# Substitution analysis of a nanobody designed against FliL

The target is the flagellar protein FliL from Pseudomonadota.

Target sequence: MRNFWTIFTVALLIFSASAQANESKEGGSSPYAKLEVFTVNLQGLTHYLQVGIALKVSKSEVGEEVKVWNPVIRHELILLLSSQNSEELATTEGKKKVMAAIKTVINKILKLDDKEGVTDVLFESFVIQ

Starting nanobody (VHH), numbered sequentially: EVQLVESGGGVVQPGRSLRLSCAASGFTFSKNIMHWVRQAPGKGLEWIGNIYQGGLTAYNPSLKSLVTISRDDSTNTLYLQMNSLRAEDTAIYYCAKEDPDVVSLNPLNRLDYWGKGTLVTVSS

Computed backbone of the complex, before any changes:
């Protein structure tokens, strides 16, 4: 008859710890803010770029700020992307430069540093035609 | 104190190339967007282009094929390569730093610190 109540108490504590882990996931928020696809003519007008961009954010509040500033973000990224050369963009180095520039521009718009704002930029799709 | 010092200007013949340098100090160069701007005699400021952290560039469309901007973060130096120079490229060329706190569609409105400029004269 020993330990039956102790076993229940331990199980409840384990369940409570699981609930706290679920609380850390409360809100169901993705750590990513997806932008709608960009379609831009590249320099020289003989090629265009279609690109899908996901932003890794430091916290869900940053994702909400991305939504608030979306028109400004889209405008600045259209200008940035449309200035690019198709041959350079096809390279891995060109893509890395674009990702770094996008992160800089968006965090400037949000008035956040790189640790508290957008922490990473991902391409979901990247097509030059 | 933020300082930007341009060099490499001078008199050159039409059709020649020229490389300008800008030595930067007093801020973290590698974390800042940098610009080149020029002003021809009796004219307004003309934005040439910029270079982002990590080396991506954007250019004034009218100058795209004539210029190349680069940076060396290990030496805190900004460069402007100009090719096939013409008489109309005679100008004072300025290096400028972008203000991290200003958002504007006009790049000239985003610049907080400027060098003194270097004169380029294209003459036969």
């Amino acid at each position: 008859m020993r330990n039956f109540w102790t076993i229940f108490t331990v199980a409840l504590l384990i369940f409570s710890a699981s609930a706290q882990a679920n609380e850390s996931k409360e809100g169901g928020s993705s750590p990513y803010a997806k932008l709608e696809v960009f379609t831009v003519n590249l320099q020289g007008l003989t090629h265009y770029l279609q690109v899908g961009i996901a932003l890794k954010v430091s916290k869900s509040e940053v994702g909400e700020e991305v939504k608030v500033w979306n028109p400004v973000i889209r405008h600045e990224l259209i200008l940035l992307l449309s200035s690019q050369n198709s041959e350079e963009l096809a390279t891995t180095e060109g893509k890395k430069k674009v990702m770094a520039a996008i992160k800089t521009v968006i965090n400037k718009i949000l008035k956040l540093d790189d640790k508290e704002g957008v922490t990473d930029v991902l391409f979901e799709s990247f097509v030059i035609q | 104190e933020v300082q930007l010092v341009e060099s490499g200007g001078g008199v050159v013949q039409p059709g020649r190339s020229l490389r300008l340098s800008c030595a930067a100090s007093g801020f973290t160069f590698s974390k800042n967007i940098m610009h080149w701007v020029r002003q021809a005699p009796g004219k307004g400021l003309e934005w040439i282009g910029n270079i982002y952290q990590g080396g991506l560039t954007a250019y004034n469309p009218s100058l795209k094929s004539l210029v190349t901007i680069s940076r060396d973060d290990s030496t805190n130096t900004l460069y402007l390569q100009m090719n096939s120079l013409r008489a109309e490229d005679t100008a004072i060329y300025y290096c400028a730093k972008e203000d991290p706190d200003v958002v504007s569609l006009n790049p000239l409105n985003r610049l907080d610190y400027w060098g003194k400029g270097t004169l380029v004269t294209v003459s036969s």

All structures and binding changes described here are computational predictions, not experimental observations.

## 1. L105D

The binder bearing L105D is predicted to form a much tighter complex with the target than the starting design does. In CDR3, L105 rests against target H75. Aspartate keeps that contact and adds a hydrogen bond to the histidine, which plausibly outweighs the cost of approaching the like charge of target E76. This candidate becomes the incumbent.

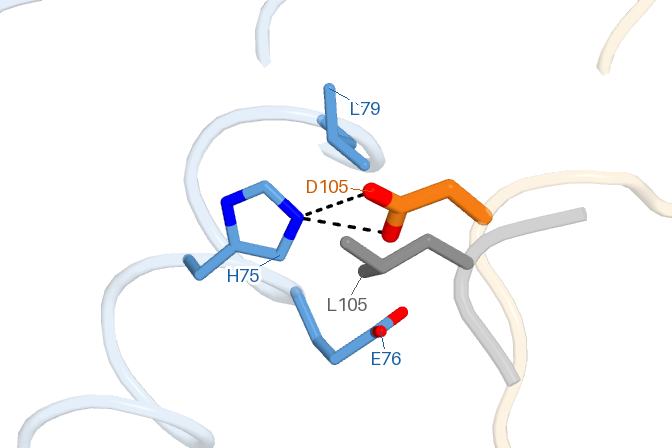
L105D beside target H75, E76 and L79, with the old side chain in gray, the new one in orange and target residues in blue. Each close-up shows one of several predicted models, with close polar atoms joined by dashes; a bond that most other predictions lack is treated as absent in the text.

## 2. G54D

The predicted consequence of G54D is greatly weakened binding. G54, in CDR2, only grazes target K97 and A100, and with aspartate there the binder cannot be placed reliably. Although a nearby lysine might seem to invite an acid, the site may lack room for a side chain or require a backbone shape that favors glycine. The incumbent stands.

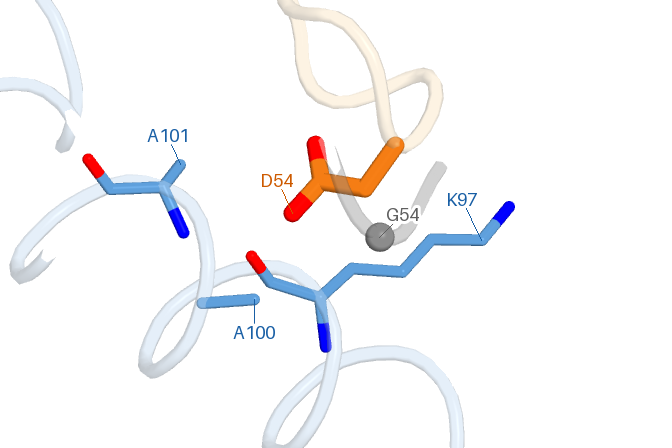
G54D with target K97, A100 and A101.

## 3. G55A

In the G55A variant, modelled recognition of the target is far poorer than in the incumbent. G55 of CDR2 makes only glancing contact with target K97, yet adding a methyl group leaves no dependable binding arrangement. Glycine may matter here for the shape of the loop, since it adopts backbone angles that are costly for other residues. G55 is retained.

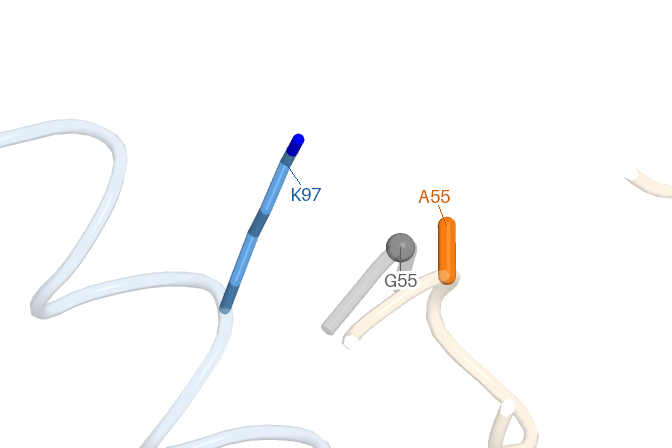
G55A next to target K97.

## 4. Q53P

In our computational screen, Q53P is predicted to strengthen binding greatly. Q53 of CDR2 forms hydrogen bonds with target T104 and D114, whereas proline simply lies against T104. The contacts alone do not explain the gain; proline may stiffen the loop in a shape suited to binding. The new incumbent carries Q53P and L105D.

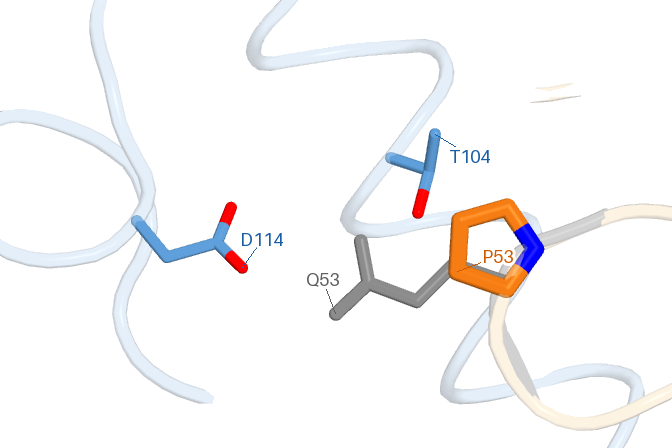
Q53P with target T104 and D114.

## 5. P53R

For P53R, the computed call is far worse. Proline sits against target T104, while the arginine variant has no well-defined placement. Target D114 could in principle pair with arginine, but a long, flexible side chain appears to be a poor replacement for the compact ring. P53 is retained.

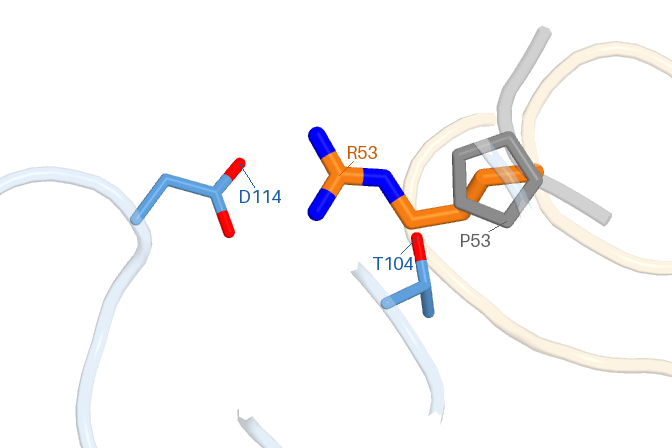
P53R with target T104 and D114.

## 6. Y52V and G54S

The complex formed with the binder bearing Y52V and G54S is expected to be much looser than with the incumbent. In CDR2, Y52 covers the helical target residues L80, A101 and V105, and G54 brushes target K97 and A100. The variant cannot be positioned with confidence. Valine may be too short for this nonpolar patch, and serine may disturb the loop, but their effects are not separated. Neither is kept.

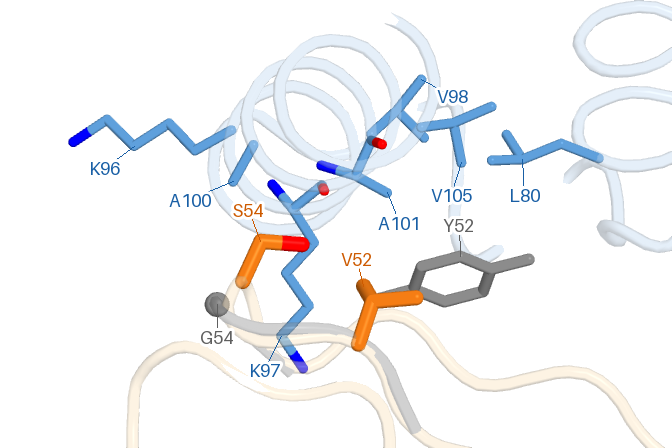
Y52V and G54S laid onto the incumbent's pose, near target L80, K97, A100, A101 and V105.

## 7. A58R and V103I

The modelled consequence of A58R with V103I is greatly strengthened binding. A58 of CDR2 scarcely reaches target S83 and Q84, whereas arginine lies against target L80 and hydrogen-bonds to S83. In CDR3, V103 contacts target E76 and I109, and isoleucine keeps only the I109 contact. Either the arginine's reach or a better hydrophobic fit at 103 could contribute, so neither receives sole credit. Both join Q53P and L105D in the incumbent.

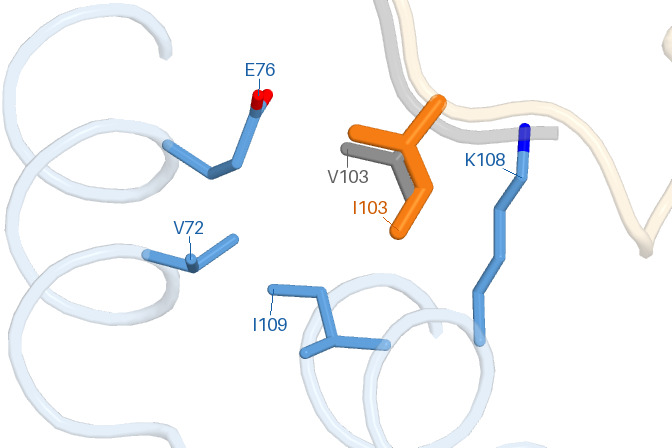
V103I with target V72, E76, K108 and I109.

## 8. I103K

In the I103K variant, predicted recognition is far poorer than in the incumbent. Lysine still contacts target I109 and adds a hydrogen bond to its backbone, but binder R58 loses its hydrogen bond to target S83. A positive charge may be ill suited to a site beside nonpolar I109 and basic K108 of the target. I103 is retained.

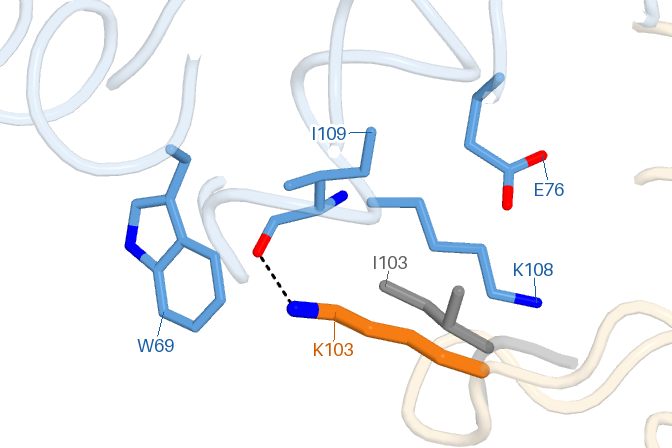
I103K with target W69, E76, K108 and I109.

## 9. Y52V and L56Y

Our screen predicts that Y52V with L56Y weakens binding severely. In the incumbent, L56 of CDR2 nestles among target L80, Q84, K97, V98 and A101, sharing L80 and A101 with binder Y52. The variant yields no trustworthy bound structure. Moving the aromatic ring from 52 to 56 may leave a gap at one site and crowd the other, although neither substitution is tested alone. The incumbent stands.

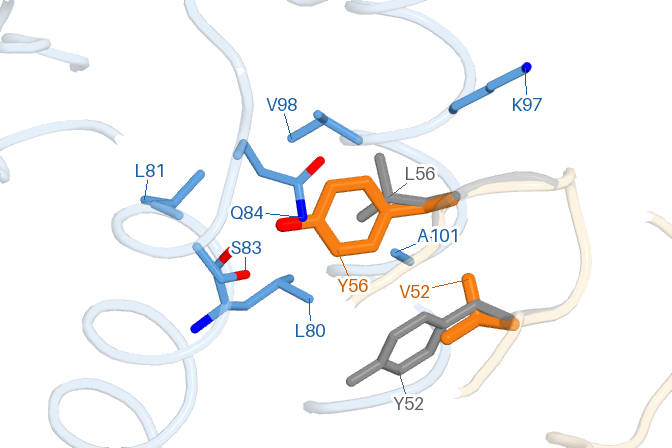
L56Y and Y52V laid onto the incumbent's pose, near target L80, Q84, K97, V98 and A101.

## 10. R58N and D105L

For R58N with D105L, the computed call is far worse. N58 hydrogen-bonds to target S83 and Q84 but lacks arginine's contact with target L80. L105 touches target H75 without aspartate's hydrogen bond. A new contact between binder Y52 and target T104 apparently does not compensate. Candidate 1 suggests that the return to leucine contributes, while the share due to R58N is unknown. Neither is kept.

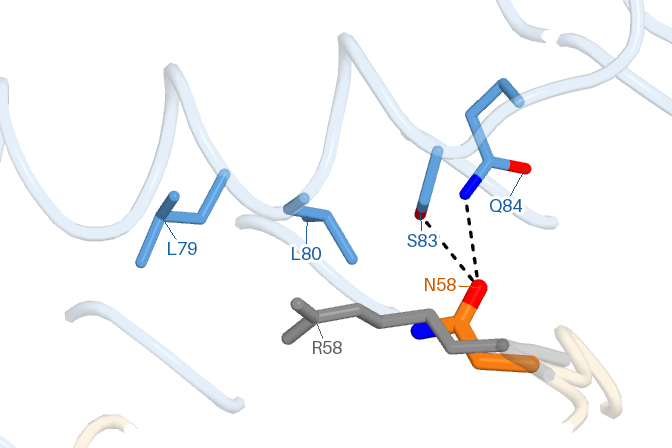
R58N with target L79, L80, S83 and Q84.

## 11. P53V and I103Y

The binder bearing P53V and I103Y is predicted to form a much looser complex than the incumbent does. V53 only skims target A100, A101 and T104, where proline rests on T104. Y103 leaves target I109 for V72 and E76, hydrogen-bonding to the latter, and binder R58 loses its hold on target L80 and S83. The bulky ring may shift the binder, or the loss of proline may loosen CDR2. The incumbent is unchanged.

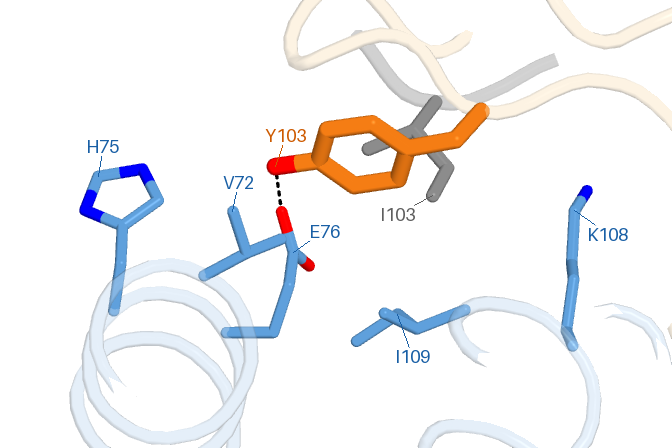
I103Y with target V72, H75, E76, K108 and I109.

## 12. P100K and D101T

The expected consequence of P100K with D101T is roughly preserved binding. In CDR3, lysine grazes target K108 much as proline does, while T101 gives up aspartate's faint contacts with target K108 and K111 and finds no steady partner. These positions appear peripheral, which would explain their tolerance of altered charge. The incumbent stands.

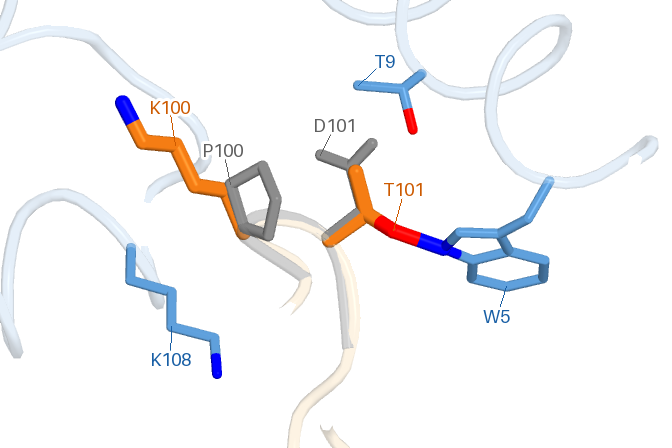
D101T and P100K, with the incumbent laid onto the variant's pose and target W5, T9 and K108 drawn.

## 13. R58N and D105E

In the variant with R58N and D105E, modelled recognition is far poorer than in the incumbent. E105 keeps the hydrogen bond to target H75 and avoids the close approach to target E76. N58 again bonds to target S83 and Q84 while forfeiting L80. Elsewhere, binder Y52 gains contact with target T104, and binder T57 loses its backbone hydrogen bond to Q84. R58N is shared with candidate 10, which casts suspicion on it without isolating it. Neither substitution is kept.

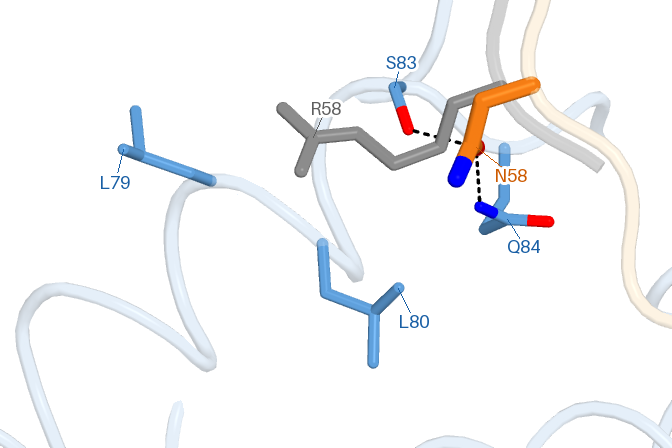
R58N in this candidate, beside target L79, L80, S83 and Q84.

## 14. L56R

In our computational screen, L56R is predicted to weaken binding greatly. Leucine fits among target L80, Q84, K97, V98 and A101, whereas the arginine variant has no reliable placement. A positive charge is probably costly in a largely nonpolar site bordered by a lysine. L56 is retained.

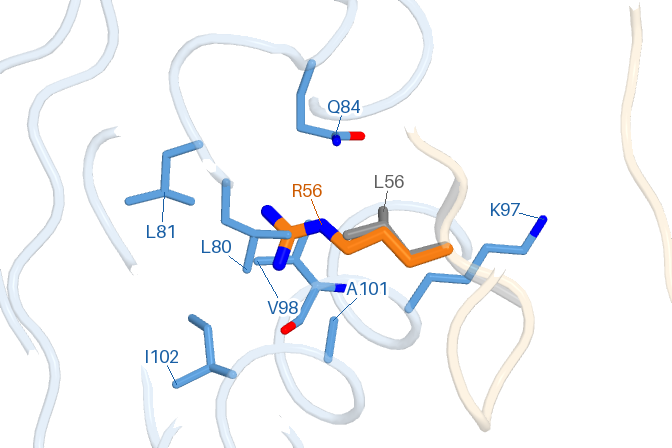
L56R laid onto the incumbent's pose, near target L80, Q84, K97, V98 and A101.

## 15. L56W

For L56W, the computed call is worse. Tryptophan keeps leucine's partners, extends to target E88 and L89, and hydrogen-bonds to the backbone of target L80. Binder R58 gains contact with target L79 but loses its hydrogen bond to target S83, whose backbone now bonds to K64 of the binder framework. The large ring may force its neighbors into a less favorable arrangement despite the added contacts. The incumbent stands.

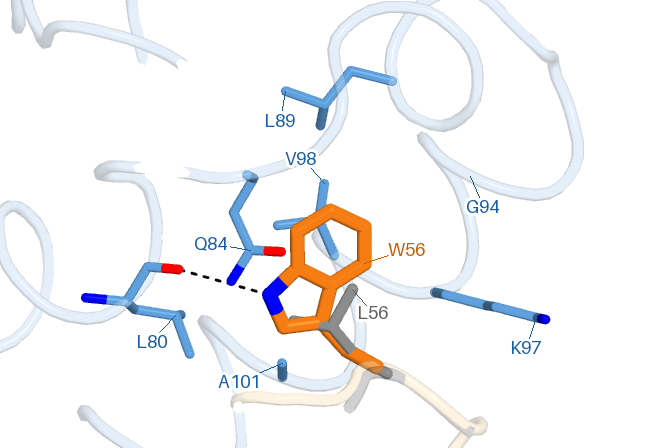
L56W with target L80, Q84, L89, K97, V98 and A101.

## 16. D101N

The complex formed with the binder bearing D101N is predicted to be about as tight as with the incumbent. Aspartate lightly touches target K108 and K111, and asparagine brushes only K111. As in candidate 12, the negative charge at this CDR3 position seems dispensable. The substitution is not carried forward.

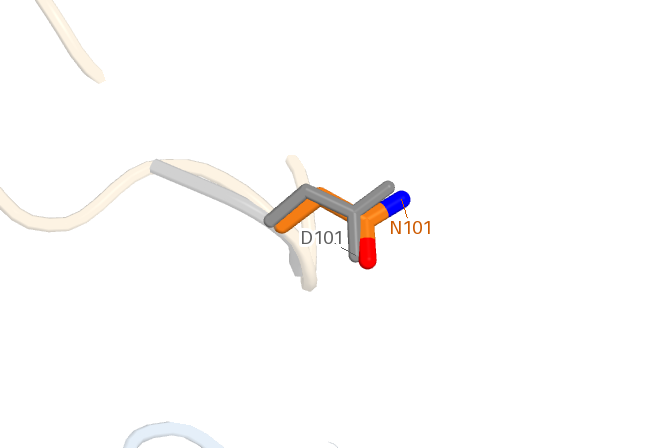
D101N, with no target residue close enough to be drawn.

## 17. G54D

The predicted consequence of G54D, now made in the current incumbent, is greatly weakened binding. Glycine grazes target K97 and A100; aspartate this time settles against A100 but forms no salt bridge with K97. The contacts explain little of so large a loss. An unpaired charge or a strained loop would fit both this result and candidate 2. G54 is retained.

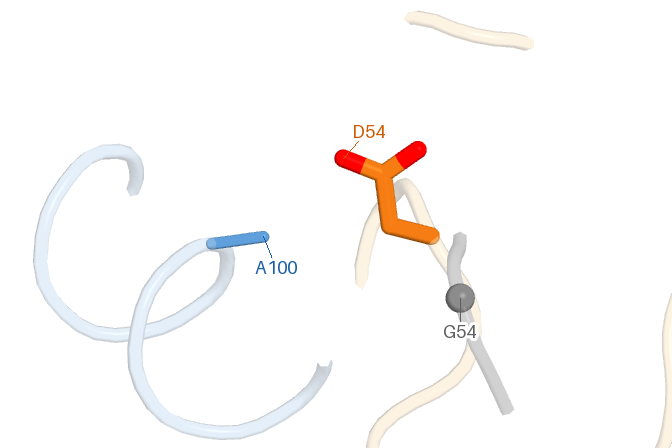
G54D beside target A100.

## Final design and target preferences

The best design overall is candidate 7, which carries Q53P, A58R, V103I and L105D. It is predicted to bind far better than the starting design, and its interface is modelled with confidence.

Final sequence: EVQLVESGGGVVQPGRSLRLSCAASGFTFSKNIMHWVRQAPGKGLEWIGNIYPGGLTRYNPSLKSLVTISRDDSTNTLYLQMNSLRAEDTAIYYCAKEDPDVISDNPLNRLDYWGKGTLVTVSS

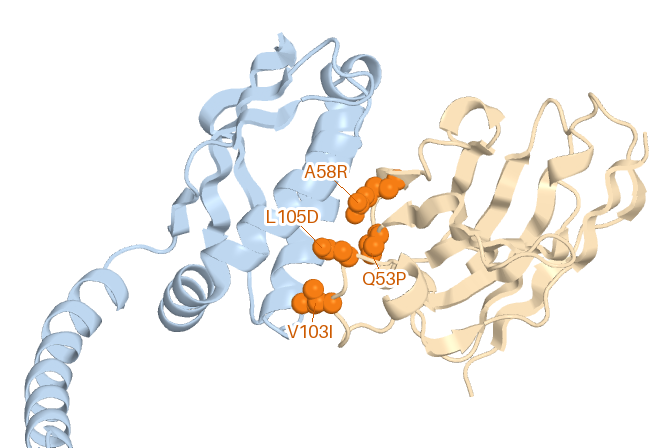
The final complex, with the target in pale blue, the binder in pale orange and side chains that differ from the start as orange spheres.

The predictions favor a CDR2 that fits closely over the nonpolar surface of the FliL helices around L80, V98, A101 and V105, with an aromatic Y52 and a medium-sized aliphatic L56. Between these, they favor glycines at 54 and 55 and a rigid P53, which joins I33 of CDR1 against target T104. Binder T57 supplies a backbone hydrogen bond to target Q84, and framework K64 bonds to target Q43. The long R58 reaches both L80 and S83 of the target, although its benefit is seen only together with V103I.

In CDR3, the predictions favor an aliphatic residue at 103 against target I109 and a short hydrogen-bonding aspartate at 105 facing target H75. Target K108 is held by a salt bridge from binder E98 and backbone hydrogen bonds from D99 and V102, despite the like charge of binder R110 nearby; these positions are not varied. Positions 100 and 101 tolerate the substitutions tried.

The predictions disfavor side chains at 54 or 55, arginine at 53 or 56, tryptophan at 56, lysine at 103 and leucine at 105. Y52V, P53V, L56Y, R58N, I103Y and D105E fare poorly too, but are tested only in pairs. Against this target, loop shape and well-matched side chains appear to matter more to modelled binding than added contacts do.